Student: The target is inorganic pyrophosphatase: MSLNNVPAGKSLPDDIYVVIEIPANADPIKYEVDKESGAVFVDRFMSAPMFYPCNYGYVNHTLSLDGDPVDVLVPTPYPLIPGSVIRCRPVGVLKMTDESGEDAKVVAVPHTKISKEYDHIQDVNDLPALLKAQITHFFERYKELESGKWVKVDGWEDAASARAEILSSYERAQNK

The starting minibinder is: GRELTEEDKEDILEIANEVAKEAGKGPLSEEDKQAILDIFKERDKYNFLQVMKGVAKLLKKRYGKRAARRFLERYFRRKQ

Computed backbone of the complex, before any changes:
């Protein structure tokens, strides 16, 4: 059975499923779910020796303007294996610009049915300050050793903006 | 998944051709035009979302990431 069949969520944009590609604090390996097979492939070894600060994945059945599904970071007490799916609630979004244009990284926490430890996080300012700094630092620097690539982080936006990013990308994928 | 209309196909080809020109490689090559038409023919395997991803992937490979982004931006702006 394929990860391609995972729905976007139970109730978009508030209650989403995130397909995890890269575990928190793992070696810098860019794992990706292959569309055709549904398997987790190694896309490349990253140039910078930096750990992803959160689990990193996507919301299936969405289309961002870069042609890929919406990217999501998920803080958890333990790293999640590539190919796992976690039910989440979006709480913020980091906006950035790179050499190809605008980009967004949603941050979502585990749904209360998975863990109650995140219930106090309702909006971007509830996220731990060090975590936000680590995410910002990671995305500003992780392509630094790659020729012609750069990232400028534009700033954090709130849960309403995160929900809007998810919803617009879902609607674009449905194209009504 | 949503099915492609003939209008969708016309819009996709028109905008793909525009962004190919803007990338400095002229209008879509005959090979690339045919590749997009082949994507349309695989409708049972490629619904609307997969067609858009397929065309964006082709444009990224042949004409660059900016061309693929402009294609998507222009197509969905037209639908607003």
């Amino acid at each position: 059975m394929s990860l391609n069949n995972v729905p976007a969520g139970k109730s978009l944009p508030d209650d989403i499923y995130v397909v995890i590609e890269i575990p928190a604090n793992a070696d810098p390996i860019k794992y990706e779910v292959d569309k055709e097979s549904g398997a987790v492939f190694v896309d490349r070894f990253m140039s910078a020796p930096m750990f992803y600060p959160c689990n990193y994945g996507y919301v299936n059945h969405t289309l961002s303007l870069d042609g890929d599904p919406v990217d999501v970071l998920v803080p958890t007490p333990y790293p999640l294996i590539p190919g796992s799916v976690i039910r989440c609630r979006p709480v913020g979004v980091l906006k950035m610009t790179d050499e190809s244009g605008e980009d967004a990284k949603v941050v979502a926490v585990p749904h209360t049915k998975i863990s109650k430890e995140y219930d106090h996080i309702q909006d971007v300012n509830d996220l731990p300050a060090l975590l936000k700094a680590q995410i910002t630092h990671f995305f500003e620097r992780y392509k630094e050793l790659e020729s012609g690539k750069w990232v400028k982080v534009d700033g954090w936006e709130d849960a309403a903006s995160a929900r809007a990013e998810i919803l617009s990308s879902y609607e674009r994928a449905q194209n009504k | 998944g949503r099915e492609l209309t003939e209008e969708d196909k016309e819009d996709i080809l028109e905008i793909a051709n525009e962004v190919a020109k803007e990338a400095g490689k002229g209008p879509l090559s005959e090979e690339d035009k045919q590749a997009i038409l082949d994507i349309f023919k695989e409708r049972d395997k490629y619904n609307f979302l997969q067609v858009m991803k397929g065309v964006a992937k082709l444009l990224k490979k042949r004409y660059g990431k900016r061309a693929a982004r402009r294609f998507l931006e222009r197509y969905f702006r037209r639908k607003q």

Tutor: All the structures and binding outcomes we discuss are computed predictions, and none comes from a measurement.

Student: The first round makes the binder substitution E73->R. What happens?

Tutor: It underperforms in silico, so the starting design remains the parent. E73, on binder helix 4, rests against the target's L65. Arginine reverses the charge there, but the variant has no reliable placement on the target, so its contacts can't tell us what goes wrong.

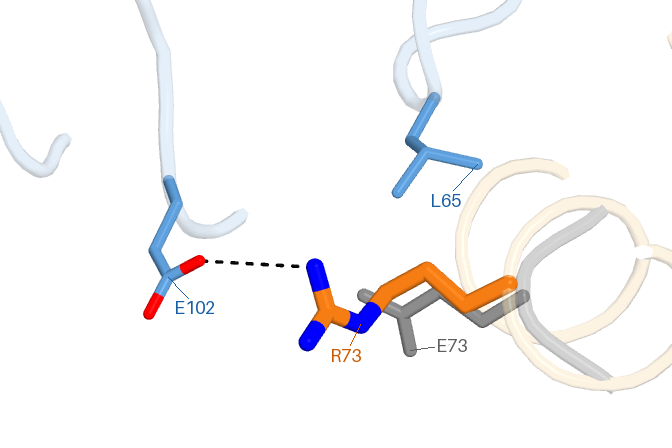
Binder substitution E73->R near target L65 and E102, with the old side chain gray, the new one orange and target residues blue. These views use one predicted model apiece and draw its polar contacts as dashes; the text follows the consensus of the predictions, so the two can differ.

Student: What about Y75->E together with K79->G?

Tutor: Predicted affinity decreases, and both are dropped. Neither helix 4 residue holds a steady contact with the target in the parent, and the variant's binding position is uncertain. Glycine may weaken the helix, or losing the aromatic ring may disturb the fold, but the two effects can't be separated.

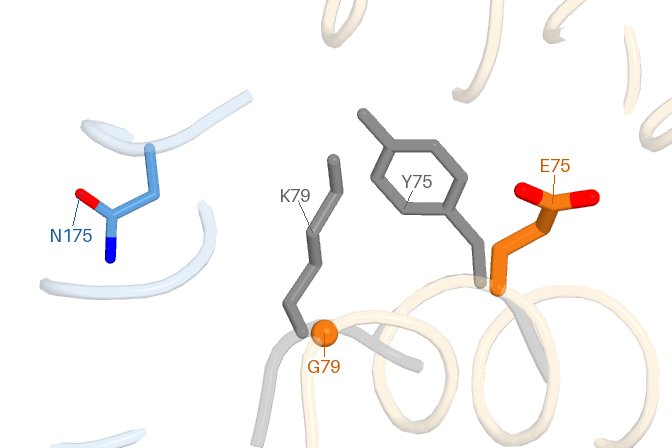
Binder substitutions Y75->E and K79->G, with target N175.

Student: How does A68->V fare?

Tutor: It outperforms the parent in silico and is carried forward. The alanine, on helix 4, makes no lasting contact, whereas valine reaches the target's D66. The larger side chain plausibly fills spare room. The gain comes even though binder K53 loses its packing with target L63, and binder R69 with target L65.

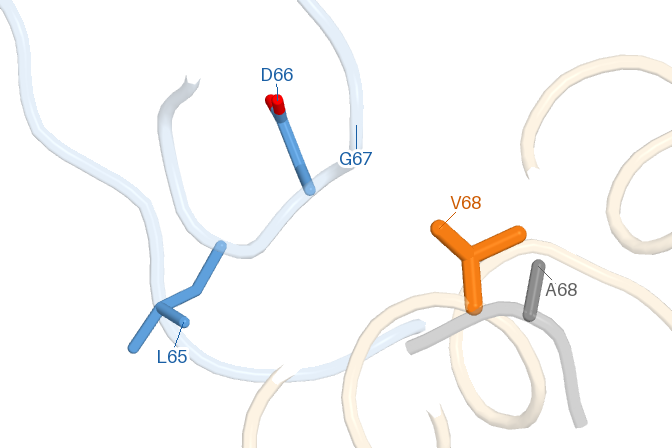
Binder substitution A68->V, with target L65, D66 and G67.

Student: With V68 in place, what does K65->Y do?

Tutor: Predicted affinity decreases sharply, so lysine stays. K65, on helix 4, lies against the target's S100, while the tyrosine variant can't be placed with confidence. This part of the target is rich in acidic residues, which probably suit a flexible, positive side chain better than a neutral ring.

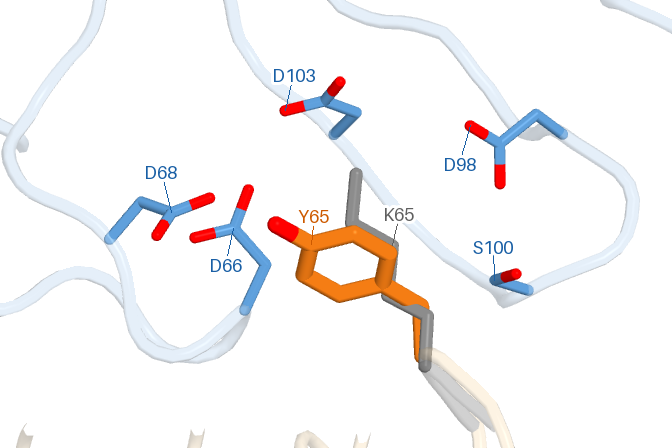
Binder substitution K65->Y laid onto the parent's pose, with target D66, D68, D98, S100 and D103.

Student: And the round pairing Q50->N with F76->R?

Tutor: The pair outperforms in silico, giving a new parent. Position 50, on helix 3, has no steady target contact before or after. On helix 4, F76 packs against target L63 and R172; arginine instead hydrogen bonds to the backbone of target K176, though it sits near the like charge of R172.

Other contacts shift too. Binder F48 gains packing with target A173, binder K60 hydrogen bonds to the backbone of target D66, and binder K65 forms a backbone-to-backbone hydrogen bond with target S100. Meanwhile, binder R66 loses its bond to target E99, and binder R69 its backbone bond and packing with target E102. Neither substitution can take the credit alone.

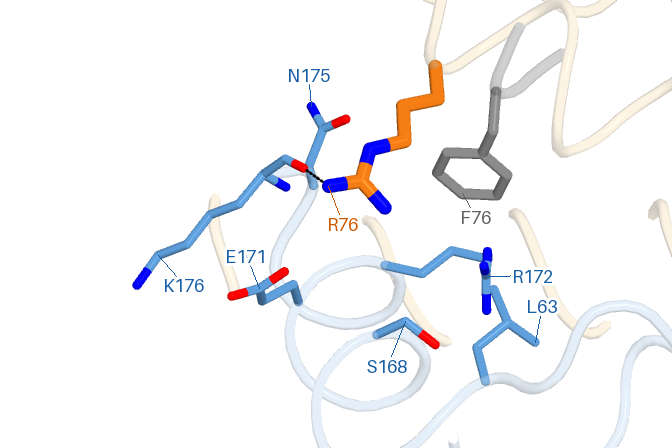
Binder substitution F76->R, with target L63, S168, E171, R172, N175 and K176.

Student: What comes of Y75->M?

Tutor: It underperforms by a wide margin in silico and is discarded. Tyrosine and methionine both only graze the target's N175. Binder K79 gains contact with that asparagine, and binder F48 loses target A173. These small shifts don't explain so large a drop.

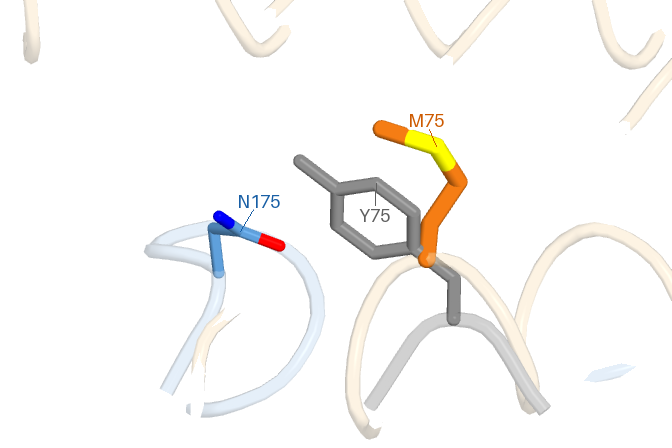
Binder substitution Y75->M, with target N175.

Student: Suppose A56->S and R69->V come together?

Tutor: Predicted affinity decreases steeply, and the parent stands. In it, A56 on helix 3 sits against target G67. R69 on helix 4 meets target L65 through packing and a backbone hydrogen bond, and forms a salt bridge with target E102. The variant has no dependable pose. Valine can't keep that bridge, and serine adds polarity at a close contact, so either could contribute.

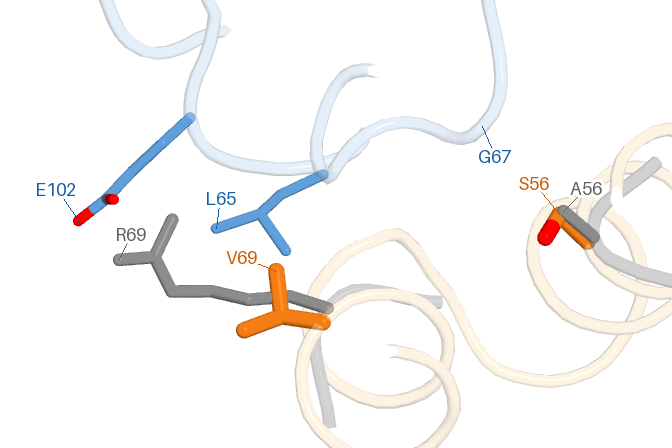
Binder substitutions A56->S and R69->V, with target L65, G67 and E102.

Student: How about L49->F?

Tutor: That underperforms in silico, so leucine is retained. From helix 3, L49 nestles against the target's H61, L63 and A173. Phenylalanine keeps H61 and A173 but loses L63. Further away, binder K60 and K65 lose their hydrogen bonds to target D66 and S100, and binder R66 leaves target G101, although binder R2 picks up target N175. The rigid ring may fit less well and nudge the binder aside.

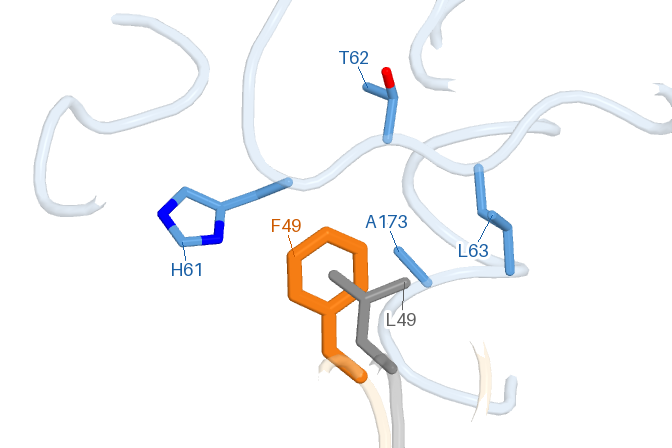
Binder substitution L49->F, with target H61, T62, L63 and A173.

Student: What happens with M52->I plus K65->L?

Tutor: There is a large decrease in predicted affinity, and neither is kept. M52, on helix 3, only brushes target L63. K65 in this parent forms salt bridges with target D98 and D103, lies against target D66, S100 and G101, and has its backbone bond to S100. The variant's placement is unresolved. Losing the positive charge is a likely cause, as with tyrosine, though M52->I may share the blame.

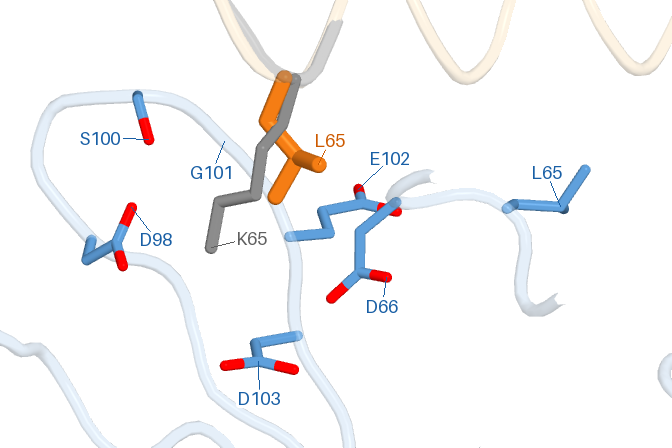
Binder substitution K65->L laid onto the parent's pose, with target residues including D66, D98, S100 and D103.

Student: And L72->W?

Tutor: It underperforms heavily in silico, leaving the parent unchanged. L72, on helix 4, fits against the target's L63, L65 and R172. With tryptophan, no convincing binding pose emerges. Leucine seems well matched to this largely nonpolar patch, where the bulky indole may not fit.

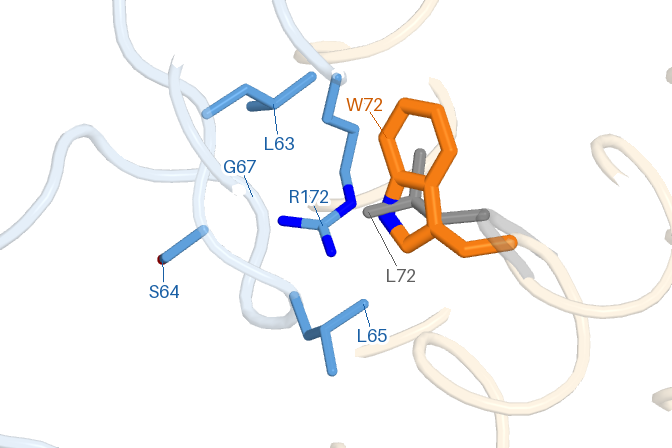
Binder substitution L72->W, with target L63, S64, L65, G67 and R172.

Student: What does the round with E73->A show?

Tutor: Predicted affinity decreases greatly, so glutamate stays. E73 now only skims target L65, and alanine makes no steady contact. Binder R69 gains packing with target E102, while binder F48 loses target A173. The contacts don't account for a loss this size. Since arginine also does worse here, glutamate may support the binder's own structure or charge balance.

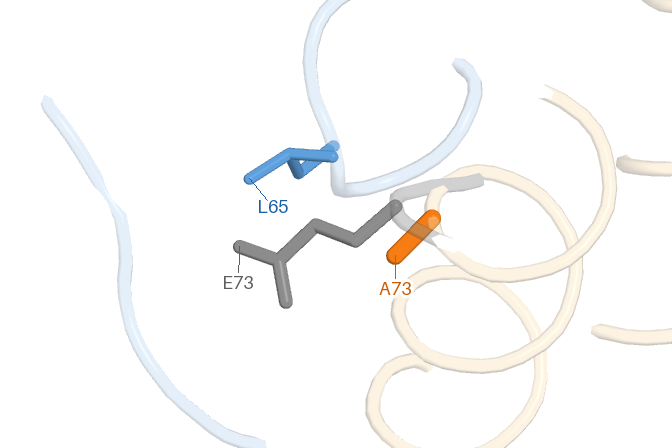
Binder substitution E73->A, with target L65.

Student: How does F48->Y compare?

Tutor: Predicted affinity is essentially unchanged, and the parent keeps phenylalanine. Either ring, on helix 3, lies against the target's A173 and N175. Tyrosine adds a hydrogen bond to N175, which may do little more than replace bonds to water.

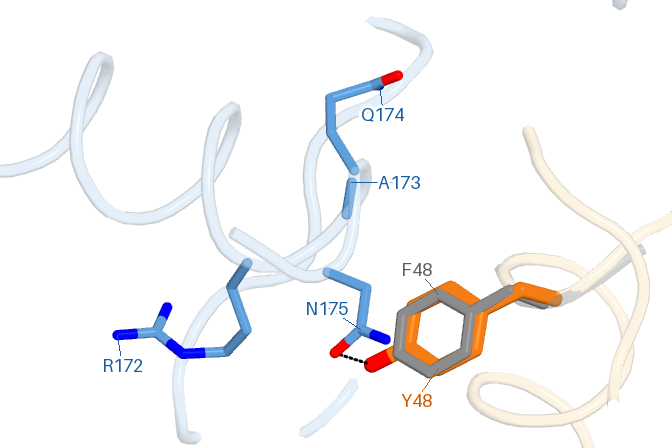
Binder substitution F48->Y, with target R172, A173, Q174 and N175.

Student: What about K53->W?

Tutor: Predicted affinity increases, and this becomes the parent. K53, on helix 3, makes only glancing contact with target L63 and G67. Tryptophan settles against target K35 and P69 and hydrogen bonds to the backbone of target T62. Its broad ring suits a proline and a lysine's carbon chain, and its ring NH can donate a hydrogen bond, which probably explains the gain. Binder R76 loses its bond to target K176 along the way.

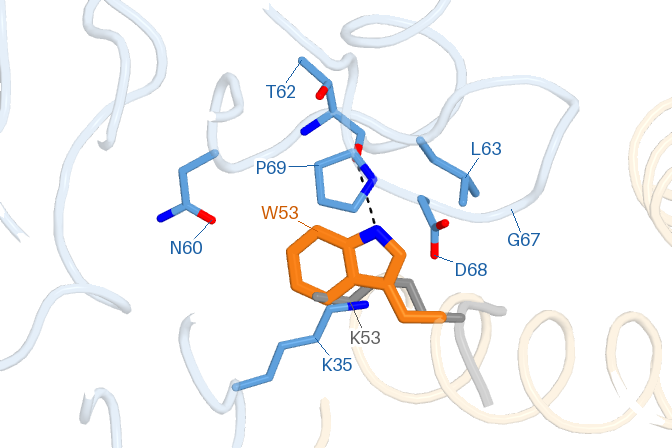
Binder substitution K53->W, with target residues including K35, T62, L63, G67 and P69.

Student: On that parent, what does L72->A do?

Tutor: It underperforms severely in silico and is set aside. Alanine is too short to reproduce leucine's packing with target L63, L65 and R172, and the variant can't be reliably positioned. With both a larger and a smaller residue faring badly, this site appears sensitive to size and shape.

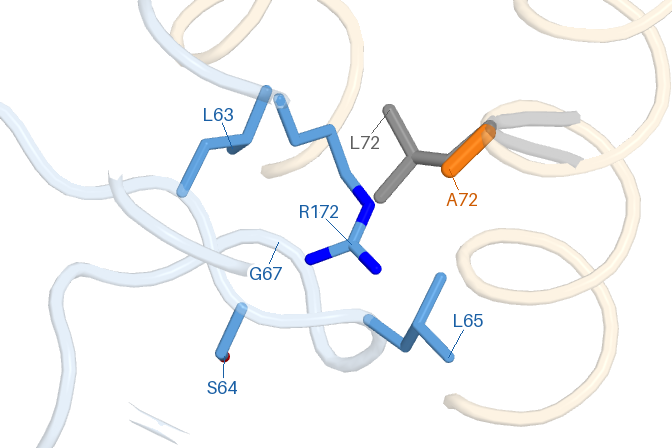
Binder substitution L72->A laid onto the parent's pose, with target L63, S64, L65, G67 and R172.

Student: And L49->T combined with W53->A?

Tutor: Predicted affinity decreases sharply, so L49 and W53 remain. Threonine touches target A173 and hydrogen bonds to its backbone, but gives up target H61 and L63. Alanine loses tryptophan's hold on target K35, T62 and P69. Binder K60 and K65 also lose their hydrogen bonds to the target backbone, and new packing of binder F48 with target Q174 and binder K60 with target D68 doesn't compensate. Helix 3 probably loses too much nonpolar surface, though each substitution's share is unknown.

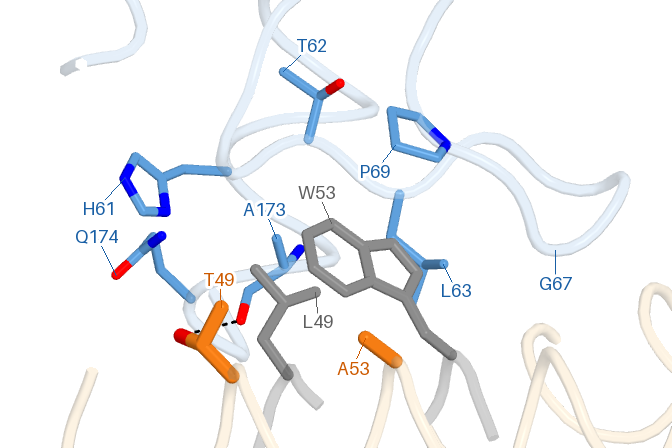
Binder substitutions L49->T and W53->A, with target residues including H61, T62, L63, P69 and A173.

Student: What does F48->Y do now that the parent carries W53?

Tutor: It performs about level with the parent in silico and isn't adopted. This time tyrosine touches target N175 without the hydrogen bond and loses target A173, while binder R43 gains packing and a salt bridge with target E36. Either aromatic ring seems acceptable here.

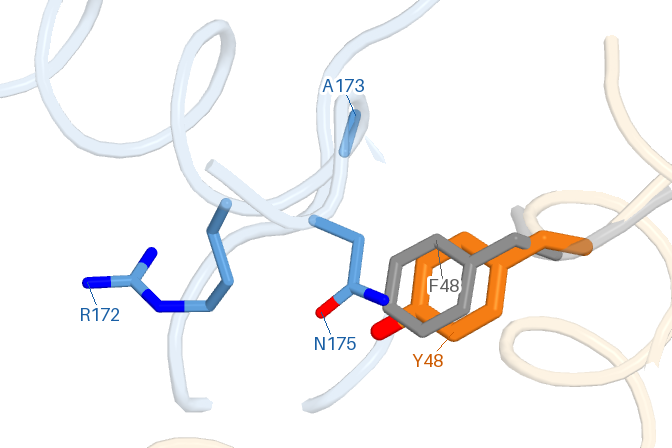
Binder substitution F48->Y, with target R172, A173 and N175.

Student: How does K65->I turn out?

Tutor: It underperforms by a large margin in silico, so lysine is kept. Isoleucine still meets target D66 and S100, but lacks the salt bridges to target D98 and D103, the backbone bond to S100 and the contact with target G101. Neighbouring binder R66 also loses its bond to S100 and its packing with G101, though binder R76 regains its bond to target K176. Every replacement tried here is uncharged, which suggests that the positive charge matters.

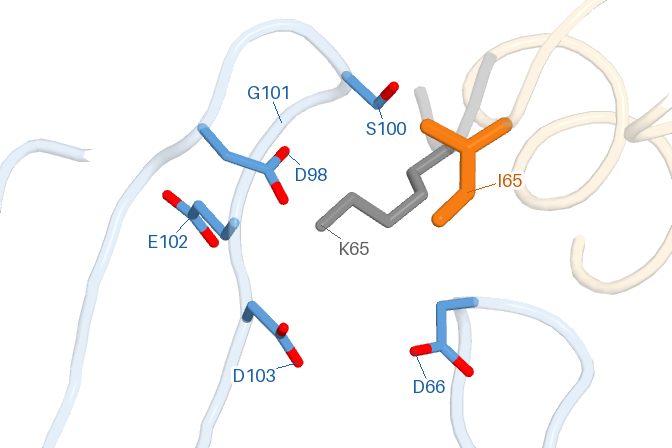
Binder substitution K65->I, with target D66, D98, S100, G101, E102 and D103.

Student: Which design comes out best overall?

Tutor: The one carrying A68->V, Q50->N, F76->R and K53->W. It far outperforms the start in silico, and its interface is predicted with confidence. Its sequence is: GRELTEEDKEDILEIANEVAKEAGKGPLSEEDKQAILDIFKERDKYNFLNVMWGVAKLLKKRYGKRAVRRFLERYRRRKQ

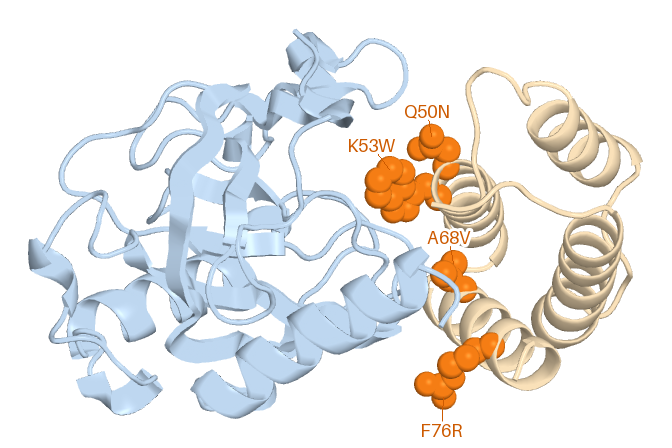
The whole final complex, with the target pale blue, the binder pale orange and side chains that differ from the start as orange spheres.

Student: So what does this target want from a binder?

Tutor: The predictions favor well-fitted nonpolar side chains beside positive ones, on helices 3 and 4. Leucines at binder positions 49 and 72 cover the patch around target L63. Tryptophan at 53 reaches target K35, T62 and P69, valine at 68 meets target D66, and a small alanine at 56 sits against target G67. Binder position 48 takes phenylalanine or tyrosine beside target N175.

For the acidic surface, they favor lysine at binder position 65, bridging target D98 and D103. Binder K60 and R69 also pair with target D68 and E102 respectively, though neither is changed on its own in any round.

They disfavor uncharged residues at binder position 65, much larger or smaller ones at 72, phenylalanine at 49, and trimming 49 and 53 together. They also favor keeping binder E73 and Y75, which shows that a residue with little target contact isn't necessarily free to change.